Refining a nanobody against a DinI family protein

The target is a DinI family protein: MLRIDIIFSSNQKGMMPPGIFEALEKEIDRKLRAQYQDMNVRIAWGTNASMSATGGKNDKDNKKVKEILQEIMEDDGWIPEVEGASDDVEYFDK

The starting nanobody, numbered sequentially rather than by an antibody scheme: ELQLVESGGGLVQAGGSLTVSCAASGFGAGLYNAGWSRQAPGKERELVAAIRLAQPTTYADTVKGRFTISRDNAKNTLYLQMNSLKPEDTAMYYCAKFSKRGGRPYDYWGQGTQVTVSG

Co-folded model of the target and the binder:
Amino acid sequence: MLRIDIIFSSNQKGMMPPGIFEALEKEIDRKLRAQYQDMNVRIAWGTNASMSATGGKNDKDNKKVKEILQEIMEDDGWIPEVEGASDDVEYFDK
Amino acid sequence: ELQLVESGGGLVQAGGSLTVSCAASGFGAGLYNAGWSRQAPGKERELVAAIRLAQPTTYADTVKGRFTISRDNAKNTLYLQMNSLKPEDTAMYYCAKFSKRGGRPYDYWGQGTQVTVSG
Repeated sequence: MLRIDIIFSSNQKGMMPPGIFEALEKEIDRKLRAQYQDMNVRIAWGTNASMSATGGKNDKDNKKVKEILQEIMEDDGWIPEVEGASDDVEYFDK
Repeated sequence: ELQLVESGGGLVQAGGSLTVSCAASGFGAGLYNAGWSRQAPGKERELVAAIRLAQPTTYADTVKGRFTISRDNAKNTLYLQMNSLKPEDTAMYYCAKFSKRGGRPYDYWGQGTQVTVSG
């Protein structure tokens, strides 16, 4: 079973949008669920930021997963827009 | 198009404090992988402070303990609080967004705001 553990630094709590953990889980699912149907993702606040992937088929597989995670973290296109962050008129969330 | 606008620069006495701001607007304006660089005349641009998702906040050794980077999510604004300023901190300060879109590195920069430390 693939296990993904991501720790965001508690010092950054006020700098992150609401729902970032849920959005990150969805993006991880989008990129990895087809290959890893039995996947466990844990995202939490902690003292030191970190990211790990374990429990893949082999060491190469764990490395590939971690590379995908790094790409997700470096591309912020999946992060929800914060209300009022743009000059454009936003439609309402329901 | 993404736009970054720095503000808050000015003249300050040595030992003083100043906050510079970077407001982001446009498509993809989130500043979650972003930072501050500075360039003094005749010197190379230096990364001063950066925040990155799921990575420790980083500071240049020359500013560690004196400068603090932060972000206001609601305003989509990146801040650099500068305390105990020294004449050596005199520079143009640039906001940067670090991004990989389509797997390619793509950094965005603002026009800069001047910080001048006298004394």

Every structure and outcome here is a computer's prediction of the interface, and none comes from a laboratory measurement.

Problem 1. With the starting nanobody as our reference, does T57→H in CDR2 do anything to binding at all?

Solution. Not really: it is predicted to be neutral. Threonine only grazes the target's Q12, and the larger histidine does the same, so its ring seems to find nothing new to hold. Elsewhere, binder Y32 loses its packing against target M16. We keep the reference.

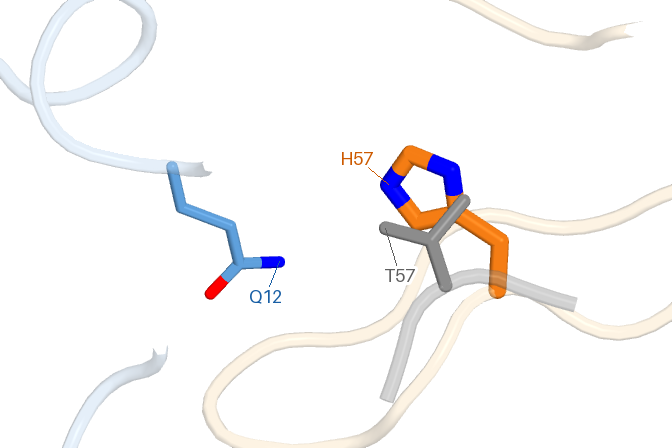
T57→H beside target Q12, with the old side chain in gray, the new one in orange and the target in blue. Dashes in these pictures mark polar contacts in a single prediction; only those that persist from model to model count as bonds in the text.

Problem 2. How would binding shift if the binder took on A54→V/Q55→M/T57→P/K100→R?

Solution. It is predicted to weaken. The three original CDR2 residues touch the target lightly, while K100 in CDR3 holds target E74 by a salt bridge and a backbone hydrogen bond. The variant cannot be placed reliably, so we have no new contacts to read. Valine may crowd the target and proline may distort the loop, but we cannot separate the four mutations.

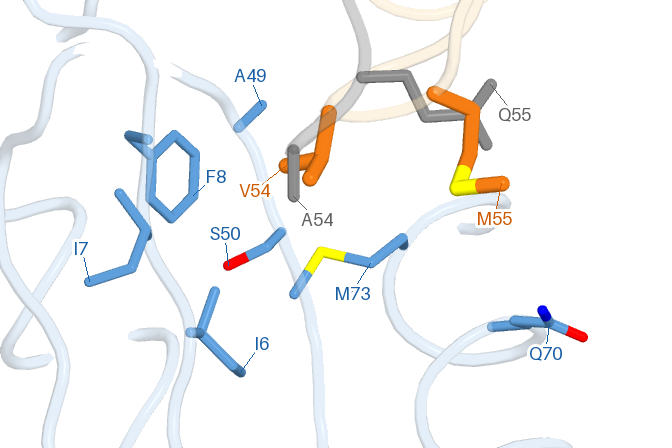
A54→V/Q55→M near target I6, I7, F8, A49, S50 and M73.

Problem 3. Does L53→Y help or hurt?

Solution. It hurts predicted binding badly. L53, in CDR2, rests against the target's F8, M16 and M73, a hydrophobic patch well suited to leucine. With tyrosine, no dependable complex emerges. Its longer, rigid ring probably fits poorly, and its hydroxyl would be costly to bury without a partner.

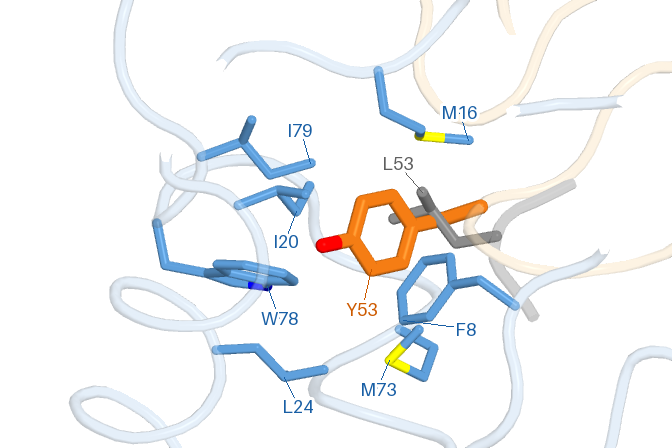
L53→Y superimposed on the reference pose, among target F8, M16, M73, W78 and I79.

Problem 4. Where does the I51→L/L53→Q/T57→V variant stand relative to the reference?

Solution. Far behind it in predicted binding. Binder I51 brushes target Q12 and M15, and T57 brushes Q12, so L53 has the most to lose. The variant finds no convincing position on the target. Polar glutamine in the hydrophobic patch is the natural suspect, although the other mutations may contribute.

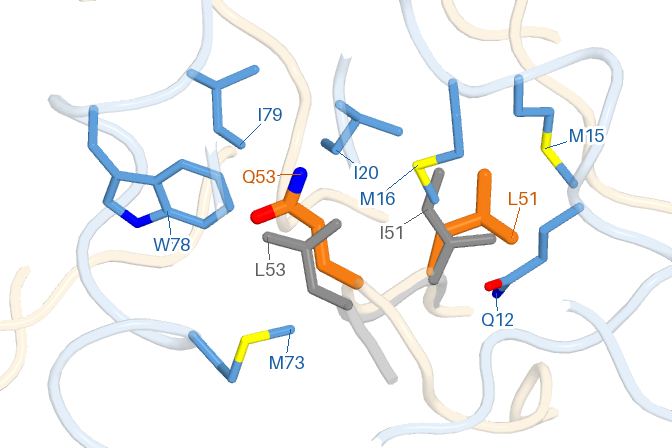
I51→L/L53→Q superimposed on the reference pose, near target Q12, M15, M16 and M73.

Problem 5. Does N33→F/R52→L/T57→V make this nanobody a better binder?

Solution. No, it is predicted to make a much worse one. N33 in CDR1 hydrogen bonds to the backbone of target M73, while binder R52 and T57 just reach target Q12. Phenylalanine's side chain cannot make asparagine's bond, which could explain some of the loss. With no trustworthy pose for the variant, the cause stays open.

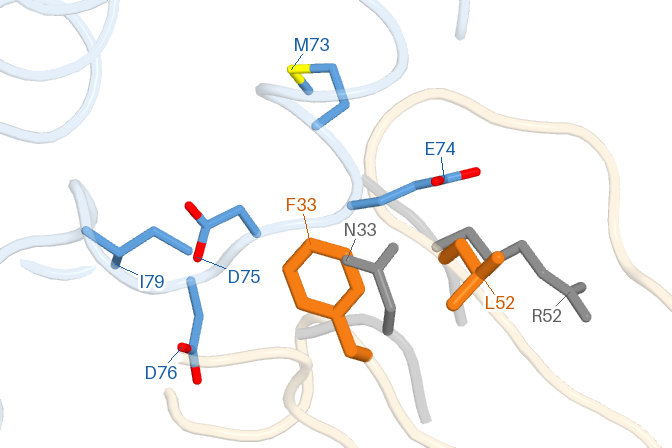
N33→F/R52→L with target M73, E74, D75, D76 and I79.

Problem 6. Is binding lost with Q55→E/S99→V/K100→L?

Solution. Yes, predicted binding declines, and the variant's placement is uncertain. In the reference, Q55 skims target Q12 and A49, and S99 skims target E74 and D76. Leucine cannot keep K100's salt bridge to target E74, and glutamate adds negative charge to a binder facing an acidic surface. Charge may therefore matter in this pose, but no single mutation is isolated.

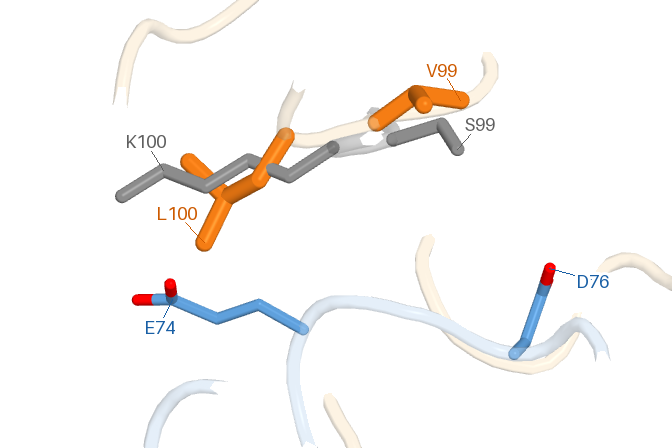
S99→V/K100→L superimposed on the reference pose, beside target E74 and D76.

Problem 7. Does A54→G, the removal of one methyl group, do anything to binding?

Solution. Yes, it strengthens predicted binding. Alanine makes only glancing contact with target I6, I7, F8, A49, S50 and M73. Glycine uses its backbone to hydrogen bond with target Q12 and with the backbone of target S9. Being smaller and more flexible, it probably lets CDR2 settle against the target's strand.

The pose shifts as well. Binder Y32 and N33 gain backbone hydrogen bonds to target D76, and Y32 also packs against it. In exchange, binder K100 loses its backbone bond with target E74, and binder R101 its salt bridge with D76. This variant becomes the reference.

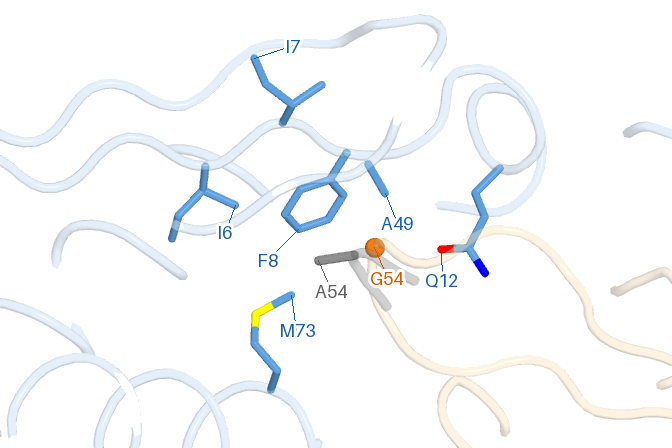
A54→G among target I6, I7, F8, Q12, A49 and M73.

Problem 8. How would binding shift with Y32→V?

Solution. It is expected to weaken sharply. Y32 in CDR1 lies across target M16, P17, D76 and I79, and its backbone bonds to D76. With valine, no reliable pose remains. A short, branched side chain presumably cannot cover the surface that the aromatic ring spans.

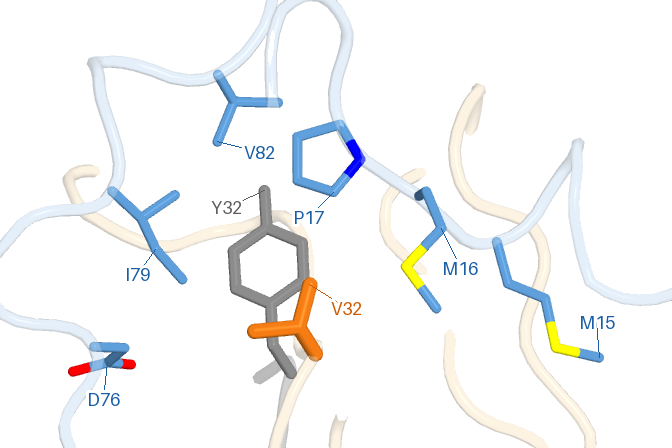
Y32→V with target M15, M16, P17, D76, I79 and V82.

Problem 9. Does Q55→G/T57→I/K100→L help or hurt?

Solution. It helps predicted binding. Since the pose shifted, binder K100 packs against target D75 and forms a salt bridge with it. Leucine gives up that bridge but lies against target E71, E74 and D75. Even acidic side chains have carbon stems on which a nonpolar group can rest.

In CDR2, G55 keeps the backbone bond to target Q12, while position 57 trades a backbone bond to target N11 for light contact with N11, Q12 and M15. Binder P56 and N73 lose some packing. K100→L also appears in round 6, with other partners and the opposite result, so the credit belongs to the set. All three mutations enter the reference.

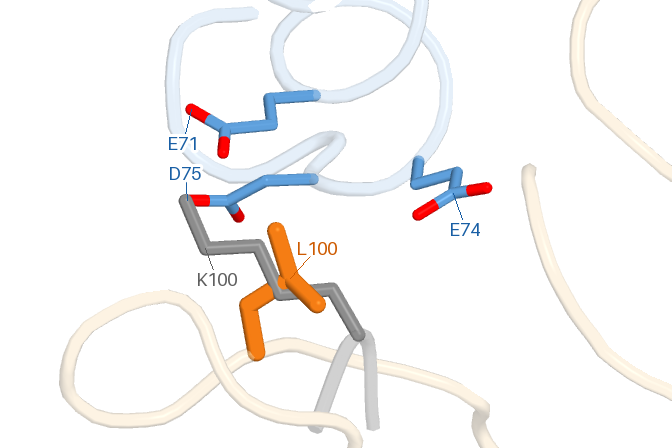
K100→L beside target E71, E74 and D75.

Problem 10. Where does S99→V alone stand relative to the reference?

Solution. Far behind, according to the prediction. Serine lightly touches target E74 and D75, valine touches only E74, and binder I51 gains packing against target M15. These small changes do not explain so large a drop.

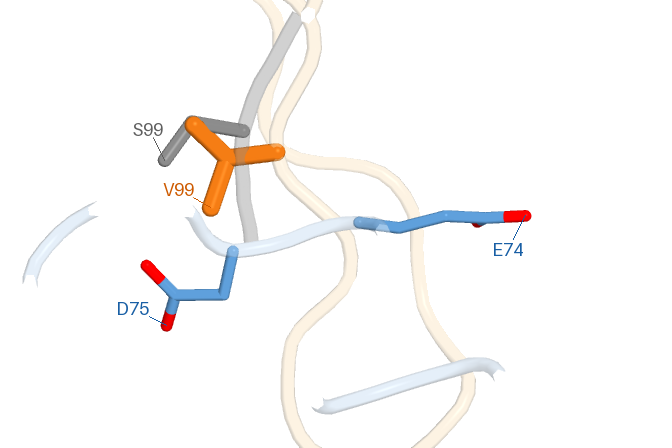
S99→V beside target E74 and D75.

Problem 11. Does A29→S/T58→N/F98→W/S99→V make a better binder?

Solution. Yes, it is predicted to. Positions 29 and 58 make no consistent target contact before or after, and tryptophan at 98 grazes target E74 as phenylalanine does. V99, however, now packs against target D75, and its neighbor L100 gains a backbone-to-backbone hydrogen bond with E74. Binder I51 and I57 gain packing against target M15 and Q12 respectively, while binder N33 loses its packing against E74.

The valine that does so poorly alone thus belongs to an improved design. Perhaps its companions alter how CDR3 sits, though we cannot say which of them matters. We carry all four forward.

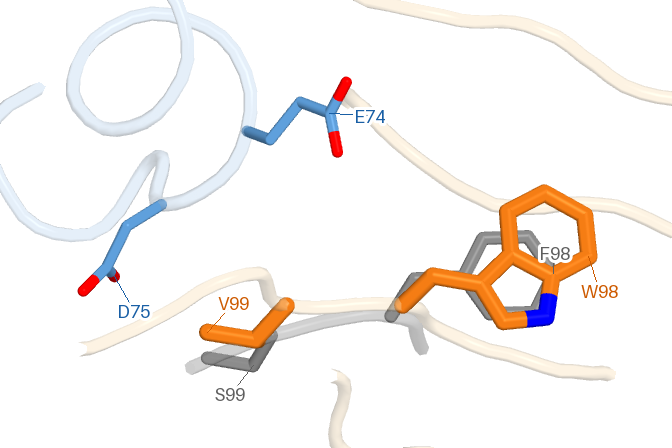
F98→W/S99→V beside target E74 and D75.

Problem 12. Is binding lost with R52→H/G55→Q/P56→W?

Solution. Yes, predicted binding falls steeply, leaving no credible pose. Binder R52 and G55 both make backbone hydrogen bonds to target Q12, and P56 sits lightly by target S9, Q12 and A49. Glutamine at 55 makes the same bond in an earlier reference, so suspicion falls more on the other two mutations. Exchanging a rigid proline for bulky tryptophan could well reshape this turn.

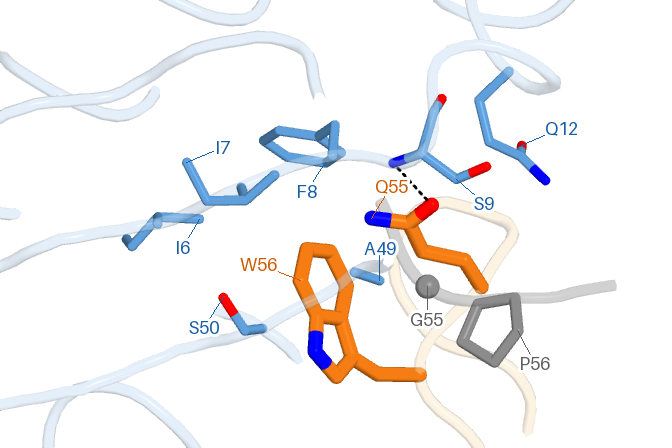
G55→Q/P56→W near target I7, F8, S9, Q12 and A49.

Problem 13. Does G54→N/G55→K/G103→H do anything to binding?

Solution. Yes, it greatly weakens predicted binding. Position 54 loses its backbone pairing with target S9, and asparagine instead bonds to the backbone of target I7 and packs against F8 and M73. Binder K55 keeps the bond to target Q12. At 103 in CDR3, a backbone bond to target E71 gives way to a histidine that bonds to and packs against the same residue.

Binder N73 gains packing on target M15, but binder R52 and I57 lose their bond and packing with Q12, and binder G102 loses its bond to E71. The new contacts apparently do not repay the disturbed backbone network.

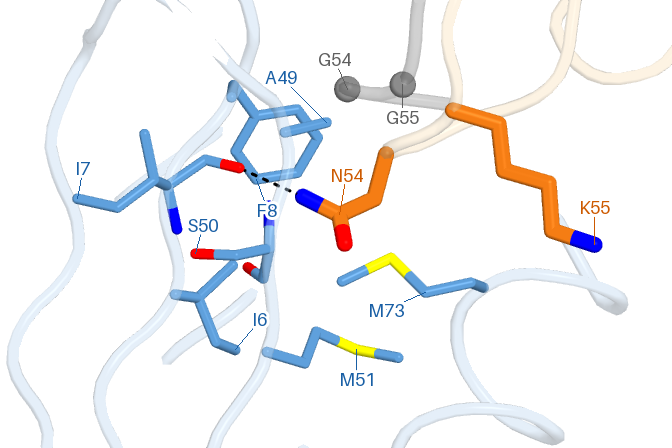
G54→N/G55→K near target I6, I7, F8, A49 and M73.

Problem 14. How would binding shift if the binder took on G30→L/I57→P/V99→S/L100→R?

Solution. It is predicted to weaken severely, with no settled pose. G30 in CDR1 only brushes target D76, but I57 packs against target N11 and Q12, V99 against target D75, and L100 against target E71 and E74. Replacing all three probably unsettles CDR2 and CDR3 together. Offering arginine to the acidic surface is not enough to rescue this combination.

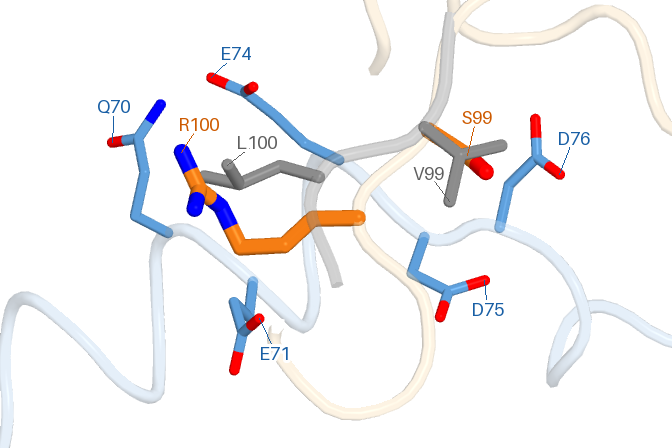
V99→S/L100→R superimposed on the reference pose, near target Q70, E71, E74, D75 and D76.

Problem 15. Does L53→D/I57→L/V99→L/G102→P help or hurt?

Solution. It hurts greatly in the prediction, and the variant cannot be placed with confidence. L53 by now nestles among target F8, M16, M73, W78 and I79, where burying a charged aspartate should be expensive. Proline lacks the amide hydrogen that G102 presumably donates to target E71. Either could be damaging, and the new leucines may also disturb the packing at 57 and 99.

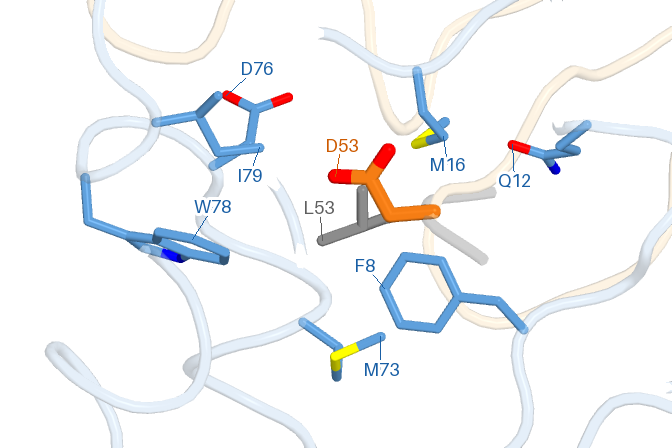
L53→D superimposed on the reference pose, among target F8, M16, M73, W78 and I79.

Problem 16. Where does the G55→L/W98→H/L100→Y variant stand relative to the reference?

Solution. About level in predicted binding. L55 retains the backbone bond to target Q12. H98 bonds to and packs against target E74, which tryptophan only grazes. Y100 preserves leucine's contacts with target E71 and E74, backbone bond included, and also reaches target Q70. Binder P56 gains packing on target S9, while binder I57 loses it on Q12. The added contacts bring no clear advantage, so the reference stays.

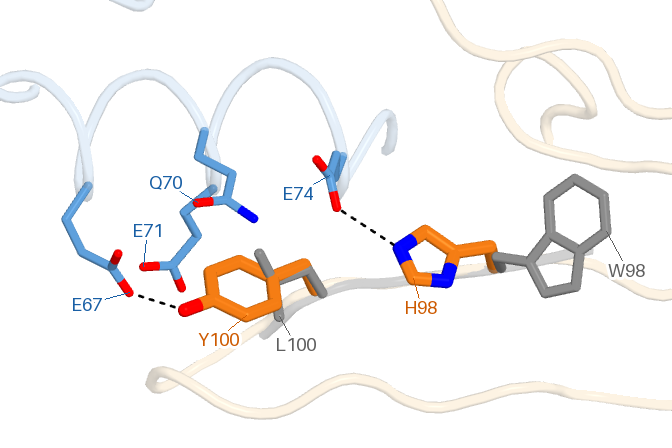
W98→H/L100→Y beside target E67, Q70, E71 and E74.

Problem 17. Does G54→V/I57→P/N58→T/V99→S make a better binder?

Solution. No, a far worse one by prediction, with no reliable pose to inspect. Valine may obstruct the close approach that lets G54 pair with target S9. The packing of binder I57 and V99 is also at stake, whereas N58 has no regular contact to lose. The result fits a preference for glycine at 54 without isolating it.

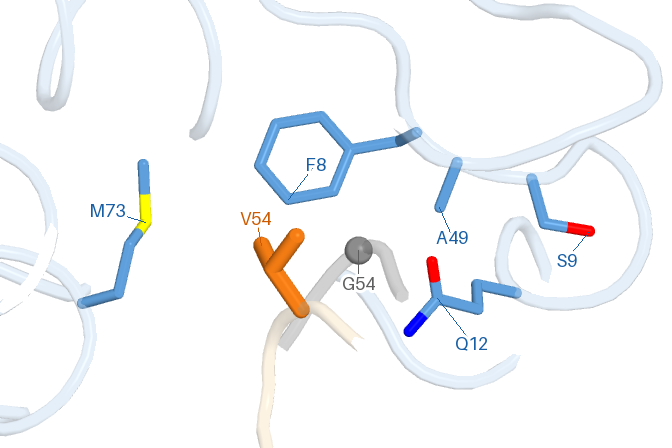
G54→V among target F8, S9, Q12, A49 and M73.

The best design is the reference from round 11, carrying A29→S/A54→G/Q55→G/T57→I/T58→N/F98→W/S99→V/K100→L. It is predicted to bind far better than the start, and its interface is modelled with moderate confidence.

Its sequence is: ELQLVESGGGLVQAGGSLTVSCAASGFGSGLYNAGWSRQAPGKERELVAAIRLGGPINYADTVKGRFTISRDNAKNTLYLQMNSLKPEDTAMYYCAKWVLRGGRPYDYWGQGTQVTVSG

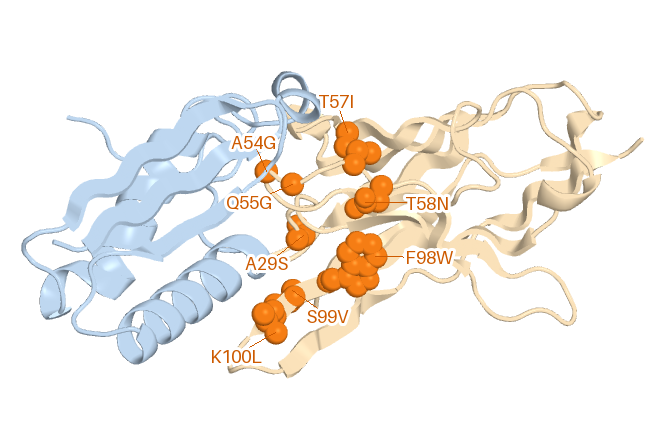
The final complex, with the target in pale blue, the binder in pale orange and the side chains that differ from the start as orange spheres.

What, then, does this target want from a binder? The predictions favor leucine at binder position 53, seated among target F8, M16, M73, W78 and I79, and a broad tyrosine ring at 32 against target P17, D76 and I79. They favor glycine at 54, pairing with target S9, while the backbones of binder residues 52 and 55 hold target Q12. Binder N33 bonds to target M73, and binder I51, R71 and N73 gather around target M15.

Along the target's acidic stretch from E71 to D76, the favored design mixes salt bridges from K97 and R101, packing from V99 and L100, and backbone bonds from L100, G102 and G103. Valine at 99 succeeds only in company. There is some latitude at 55, 57, 98 and 100, where different side chains appear in designs that fare about equally.

The predictions argue against tyrosine at 53 and against shrinking Y32 to valine. Less directly, since the evidence comes from combined mutations, they discourage polar or charged residues at 53, larger side chains at 54, and proline at 57 or 102. Above all, they favor keeping the hydrophobic anchors and the backbone hydrogen bonds together over simply adding contacts.